# Side-chain replacements in a minibinder against a Minwuia cupin protein

The target was a cupin domain-containing protein from Minwuia sp.

Target sequence, possibly a single domain: MVKKVDIAAEIRDKPFFRGRSPENEAEAGSAFARLGNMGNAEIFAGRWQGHSPWERHPNGDELVQVLDGETTMTLLTGPGEGETHTLTGGQFLVVPAGVWHRFETPEGVTVMAATPQPTDHSTADDPRESA

Starting binder sequence: GIEKAEWEIEGDILRLSVIYKDGKKVNAVVSKDGFGMMITEAKGPKAILLMTEDKELIKEIRDKLLELKNDKKKLEKFLEKIAEELKDKQNSPA

All structures and binding changes described here were computed, not measured.

## The binder's sheet and flanking loops

Round 1 changed binder methionine 37 and leucine 49 to phenylalanine, and the model suggested much looser binding than for the starting design. Leu49 had rested against target Ala26 and His121, while Met37 only grazed target Ala26. The variant could not be placed reliably, so the cause remained unclear.

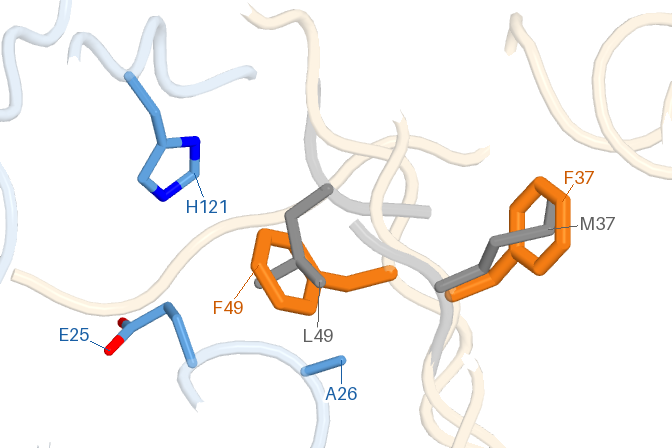
Leucine 49 and methionine 37 to phenylalanine, overlaid on the earlier pose, with old side chains gray, new ones orange and target Glu25, Ala26 and His121 blue. These views use one predicted model apiece and draw its polar contacts as dashes; the discussion ignores those that don't recur across predictions.

In round 2, arginine 15 to glutamate with glutamine 90 to serine gave a predicted interface far worse than the starting one. Arg15 had formed a salt bridge with target Glu27, and Gln90 had touched target Pro118. No dependable pose emerged, but repulsion between the two glutamates was a plausible contributor.

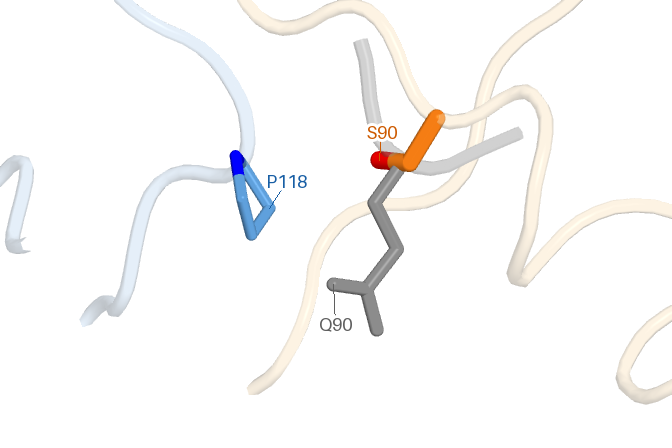
Glutamine 90 to serine, beside target Pro118.

Round 3 evaluated methionine 38 to phenylalanine, and the call on predicted binding was favorable. The ring kept methionine's contacts with target Glu25 and His121 and added Ala26, suggesting that a broad, rigid side chain covered this patch better. Binder Glu53 also gained a salt bridge with target Lys14, while binder Ser92 lost a hydrogen bond to target His121. Phe38 was carried forward.

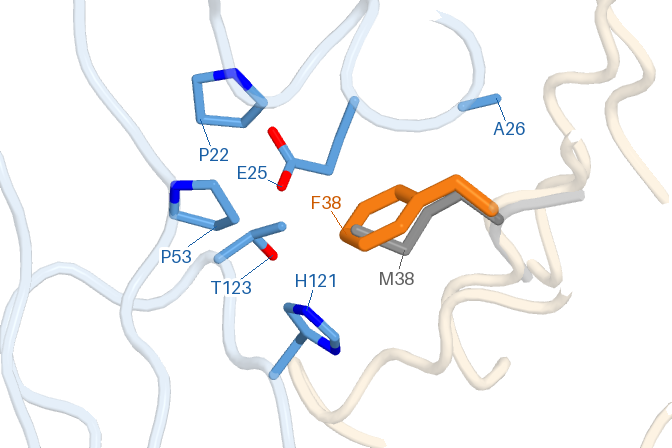
Methionine 38 to phenylalanine, among target Glu25, Ala26, Pro53, His121 and Thr123.

For round 4, phenylalanine 38 to leucine with lysine 46 to tryptophan, modeling suggested much weaker binding than for the best design so far. The ring at 38 was gone, and a bulky indole replaced a lysine that had scarcely reached target His121. Without a reliable pose, either could have been responsible.

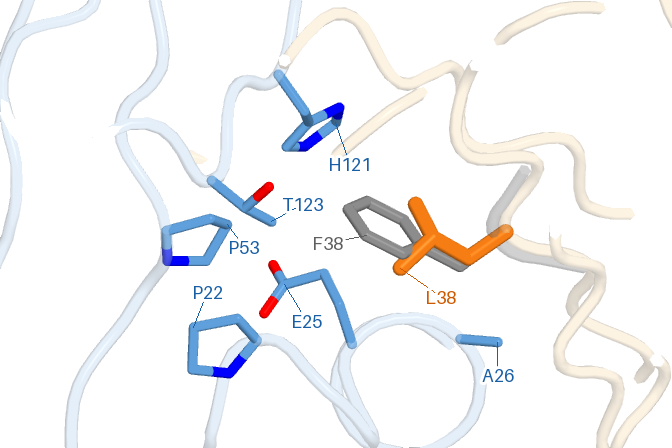
Phenylalanine 38 to leucine, with target Glu25, Ala26 and His121.

In round 5, the predicted interface for methionine 51 to isoleucine with serine 92 to threonine was about equal to that of the best design so far. Ile51 preserved the contact with target Gly29. Thr92 lost serine's backbone hydrogen bond to target Gln117 and its packing against Thr119, so those contacts may have mattered little. Neither replacement was kept.

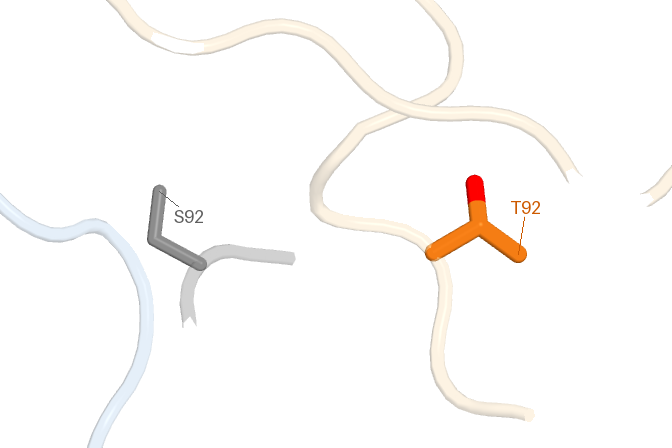
Serine 92 to threonine, with the old binder overlaid on the new pose and no target residue near enough to draw.

Round 6 tested alanine 47 to histidine with proline 93 to isoleucine, and the prediction was strongly unfavorable. Ala47 had paired backbone to backbone with target His121, and Pro93 had lain against target Phe32 and Phe44. Crowding at the strand pairing or loss of proline's rigidity might have been the cause, but the variant's placement was uncertain.

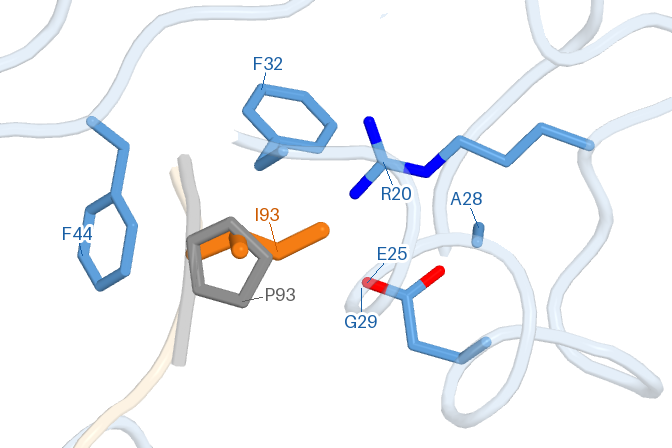
Proline 93 to isoleucine, near target Arg20, Phe32 and Phe44.

Round 7 combined isoleucine 48 to alanine with leucine 49 to phenylalanine, which the model suggested would greatly loosen binding. Leu49 had contacted target Glu25, whereas Ile48 only brushed target His121. As in round 1, a variant carrying Phe49 had no trustworthy pose, hinting that the ring fitted poorly, although it was never tested alone.

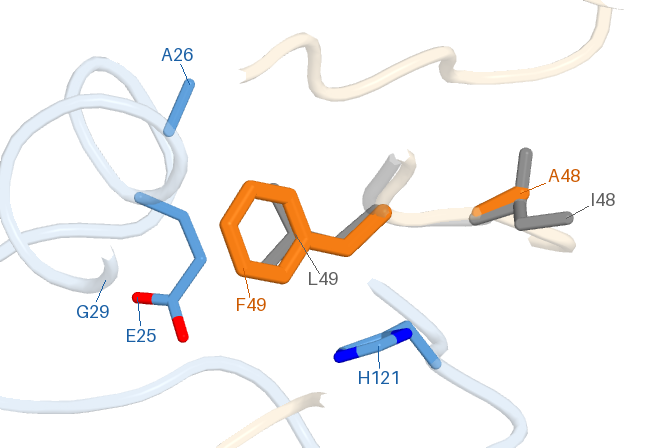
Leucine 49 to phenylalanine and isoleucine 48 to alanine, with target Glu25, Ala26, Gly29 and His121.

With glycine 36 to alanine and glutamate 53 to arginine in round 8, the computed interface was worse than that of the best design so far. Ala36 gained packing against target Ala26, but Arg53 lost the salt bridge to target Lys14 and only skimmed target Arg34. A positive charge probably suited this basic patch poorly.

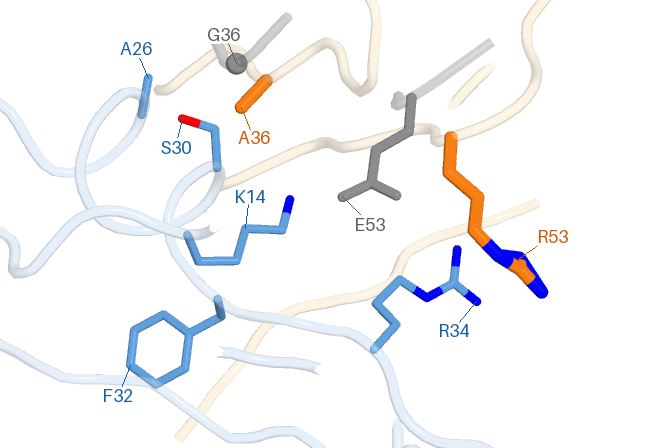
Glutamate 53 to arginine and glycine 36 to alanine, with target Lys14, Ala26 and Arg34.

## The loop at position 45 and the binder's tail

Round 9 assessed proline 45 to tyrosine with alanine 94 to isoleucine, and the predicted effect was favorable. Tyr45 exchanged proline's backbone hydrogen bonds with target Thr123 for one to Ser122, kept contact with target Ala124 and reached Glu129 and Ser130. Binder Gly44 took over the pairing with target Thr123. Ile94 traded a backbone hydrogen bond to target Arg20 for one to Thr115 and settled against the target's nonpolar Phe32, Phe103 and Ala113. Either larger side chain could have helped by burying more surface, and both were carried forward.

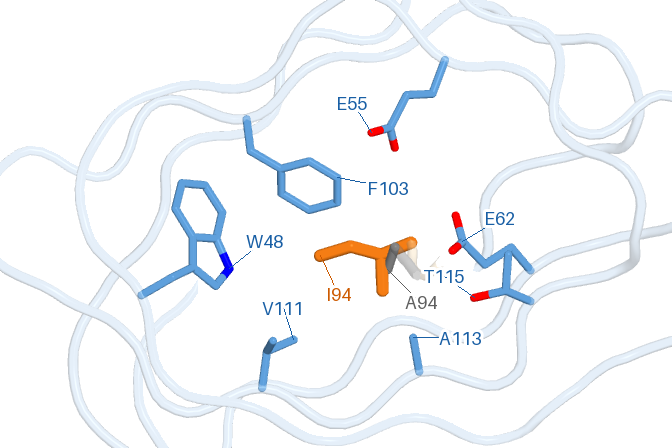
Alanine 94 to isoleucine, among target Trp48, Phe103, Val111, Ala113 and Thr115.

In round 10, leucine 49 to proline with serine 92 to tryptophan was modeled to bind far more loosely than the best design so far. Leu49 had touched target Glu25, and the Ser92 backbone had bonded to target Gln117. The new contacts could not be determined. Proline lacks an amide hydrogen and may have disrupted the binder strand, though tryptophan's bulk could also have interfered.

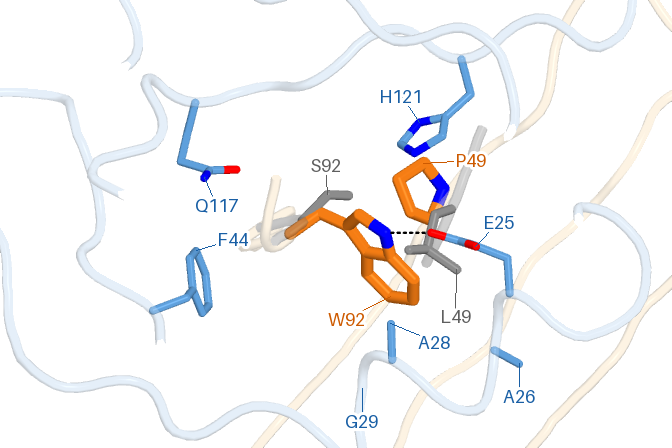
Serine 92 to tryptophan and leucine 49 to proline, with target Glu25, Phe44, Gln117 and His121.

## The target helix and its surroundings

The predicted interface in round 11, for glycine 34 to histidine with glutamate 41 to aspartate, was better than that of the best design so far. Where glycine had made no lasting contact, His34 hydrogen-bonded to the backbone of target Ala26 and lay against Gly29 and Ser30 in the same helix. Neither acid at 41 steadily engaged the target, making histidine the likelier, though unproven, contributor. Both replacements were kept.

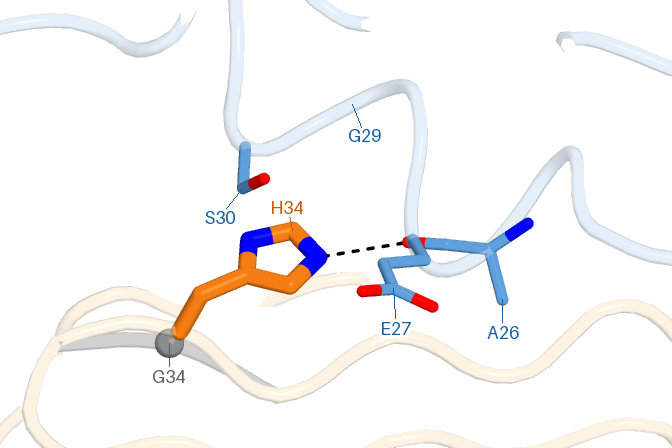
Glycine 34 to histidine, beside target Ala26, Glu27, Gly29 and Ser30.

Round 12 evaluated histidine 34 to asparagine alone, and the call on predicted binding was unfavorable. Asn34 retained contact with target Ser30 but lost Gly29 and the hydrogen bond to Ala26. Polarity apparently was not enough without the ring's reach and surface.

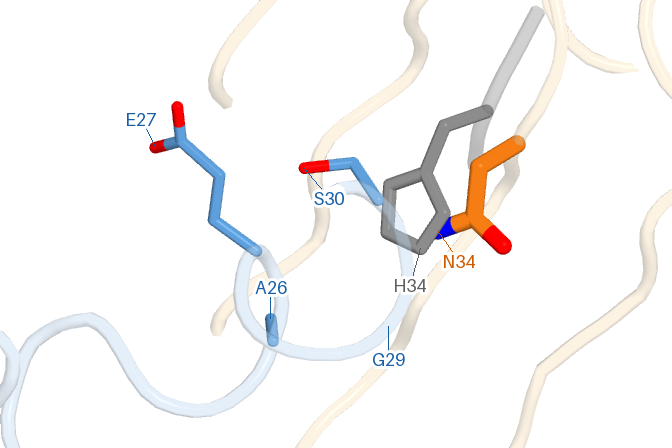
Histidine 34 to asparagine, beside target Ala26, Glu27, Gly29 and Ser30.

For round 13, arginine 15 to leucine with tyrosine 45 to glutamate, the modeled complex suggested much weaker binding. Leu15 could not maintain the salt bridge with target Glu27. Glu45 kept the backbone bond to target Ser122 and contact with Ser130, but no longer covered target Ala124, Glu129 or Ala131. It also brought negative charge toward an acidic loop, so both replacements may have been costly.

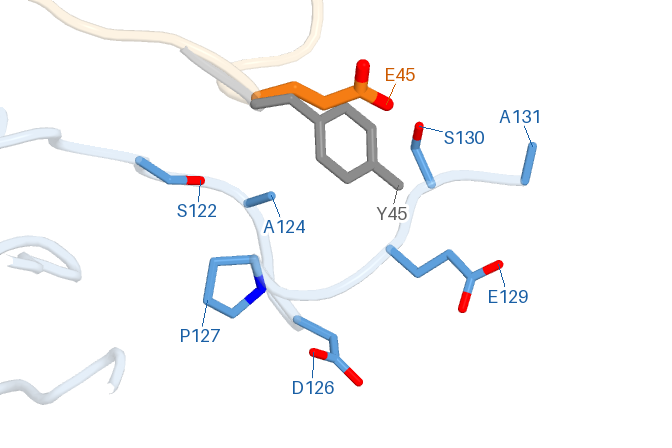
Tyrosine 45 to glutamate, with target Ser122, Ala124, Asp126, Glu129, Ser130 and Ala131.

In round 14, histidine 34 to tyrosine with leucine 49 to arginine gave a better predicted interface than the best design so far. Tyr34 hydrogen-bonded to the target backbone at both Ala26 and Gly29 and extended its packing to Glu27. Arg49 gave up leucine's contacts with target Ala26 and His121 but formed a salt bridge with Glu25, despite the like charge of target Arg20 nearby. The added polar bonds plausibly outweighed these costs, and the pair was carried forward with their separate contributions unknown.

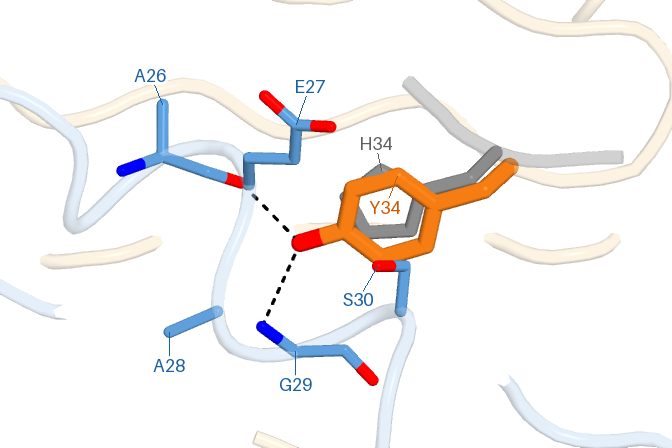
Histidine 34 to tyrosine, along target Ala26 through Ser30.

## The interface rim and central strands

Round 15 tested asparagine 27 to glutamate with asparagine 91 to leucine, and the prediction was neutral. Binder position 27 lost its hydrogen bond to the backbone of target Glu23, while Leu91 made fuller contact than asparagine with target Arg34 and Glu42. Loss and gain may have canceled, and neither replacement was retained.

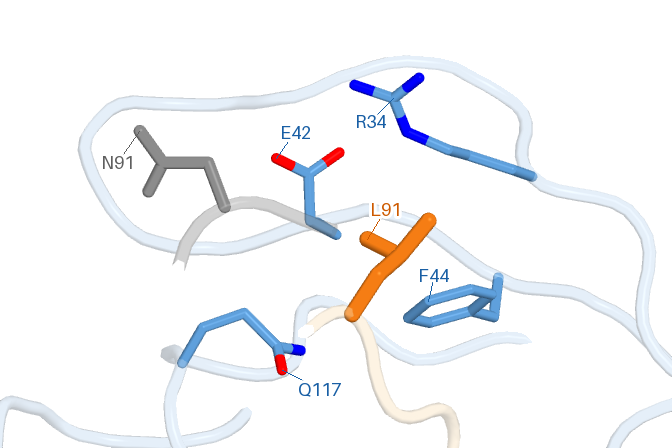
Asparagine 91 to leucine, with the old binder overlaid on the new pose, near target Arg34, Glu42, Phe44 and Gln117.

Round 16 returned tyrosine 34 to glycine and phenylalanine 38 to methionine, and the modeled complex indicated far looser binding. Gly34 kept none of tyrosine's contacts with the helix. Met38 still met target Glu25, Ala26 and His121, but not Pro53 or Thr123, which phenylalanine had by then reached. This agreed with the earlier evidence for rings at both positions.

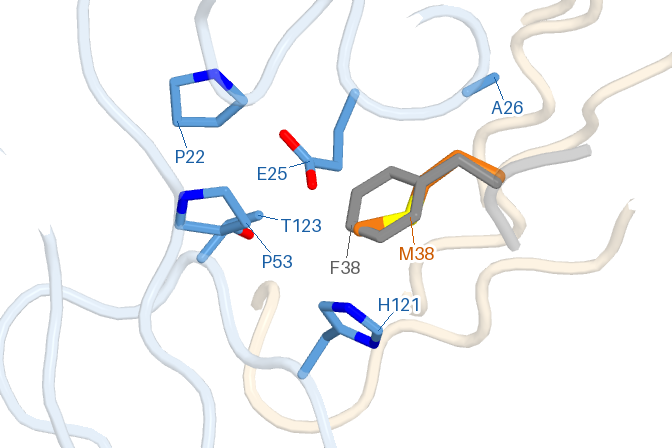
Phenylalanine 38 to methionine, among target Glu25, Ala26, Pro53, His121 and Thr123.

In round 17, the computed interface for asparagine 27 to threonine with phenylalanine 38 to serine was far worse than that of the best design so far. Thr27 lost the hydrogen bond to target Glu23, and Ser38 merely grazed target Ala26, probably leaving the central patch unfilled. Binder Val29 and Tyr34 also lost some contact with the helix.

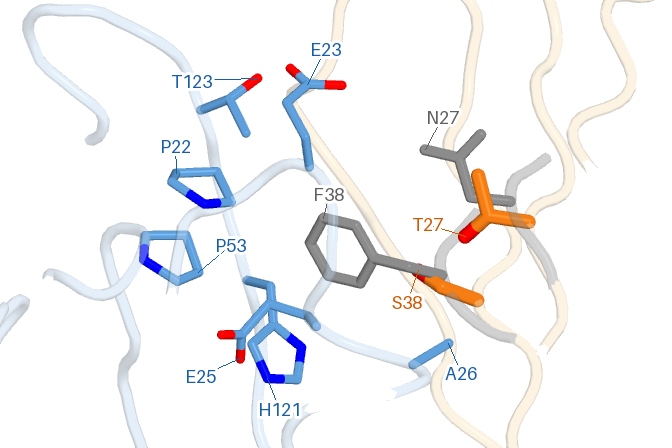
Phenylalanine 38 to serine and asparagine 27 to threonine, with target Glu23, Glu25, Ala26, Pro53 and His121.

Round 18 evaluated lysine 46 to threonine with alanine 47 to serine, and the predicted effect was unfavorable. Both positions met target His121 as before, so their own contacts did not explain the result. Binder Tyr34 and Gly44 lost hydrogen bonds to target Gly29 and Ser122, respectively, and binder Lys43 left target Ala131, perhaps reflecting a small shift in the pose.

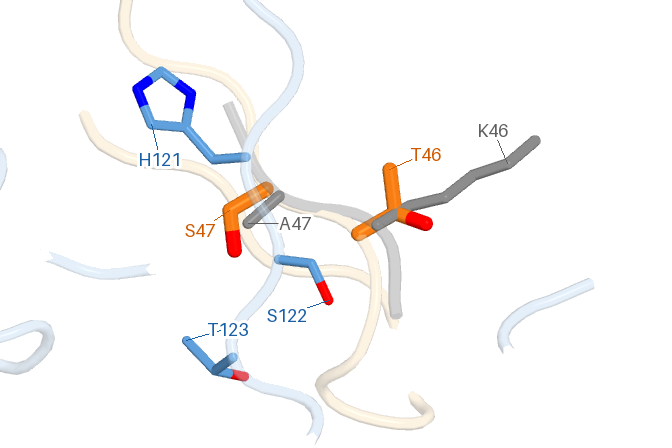
Alanine 47 to serine and lysine 46 to threonine, beside target His121, Ser122 and Thr123.

## The whole interface

The best design overall came from round 14 and carried Tyr34, Phe38, Asp41, Tyr45, Arg49 and Ile94. Its interface was modeled with confidence, and it was predicted to bind far better than the starting design.

Final binder sequence: GIEKAEWEIEGDILRLSVIYKDGKKVNAVVSKDYFGMFITDAKGYKAIRLMTEDKELIKEIRDKLLELKNDKKKLEKFLEKIAEELKDKQNSPI

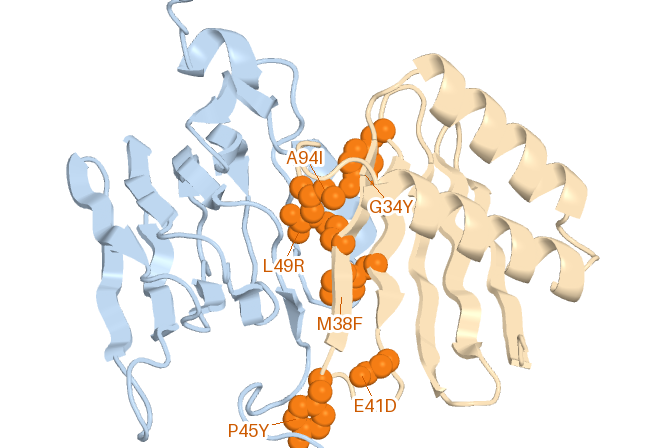
The final complex, with the target pale blue, the binder pale orange and side chains that differ from the start as orange spheres.

The predictions favored aromatic side chains at three binder positions: phenylalanine at 38 between the target helix and His121, a hydrogen-bonding ring at 34 along that helix, and tyrosine at 45 against the target's C-terminal loop. Single replacements supported rings at 34 and 38, whereas Tyr45 was only tested alongside other changes. Its partner Ile94 made no steady contact in the final model, leaving its role uncertain.

Around these rings, the favored design matched charges, pairing binder Arg15, Arg49 and Glu53 with target Glu27, Glu25 and Lys14, respectively. It also held binder Gly44 and Ala47 against the target backbone between His121 and Ala124, and binder Pro93 against target Phe44. The predictions argued against smaller side chains at 34 or 38. On the weaker evidence of paired replacements, they also disfavored losing the charge at 15, reversing it at 53, an acid at 45, anything larger than alanine at 47, and phenylalanine or proline at 49.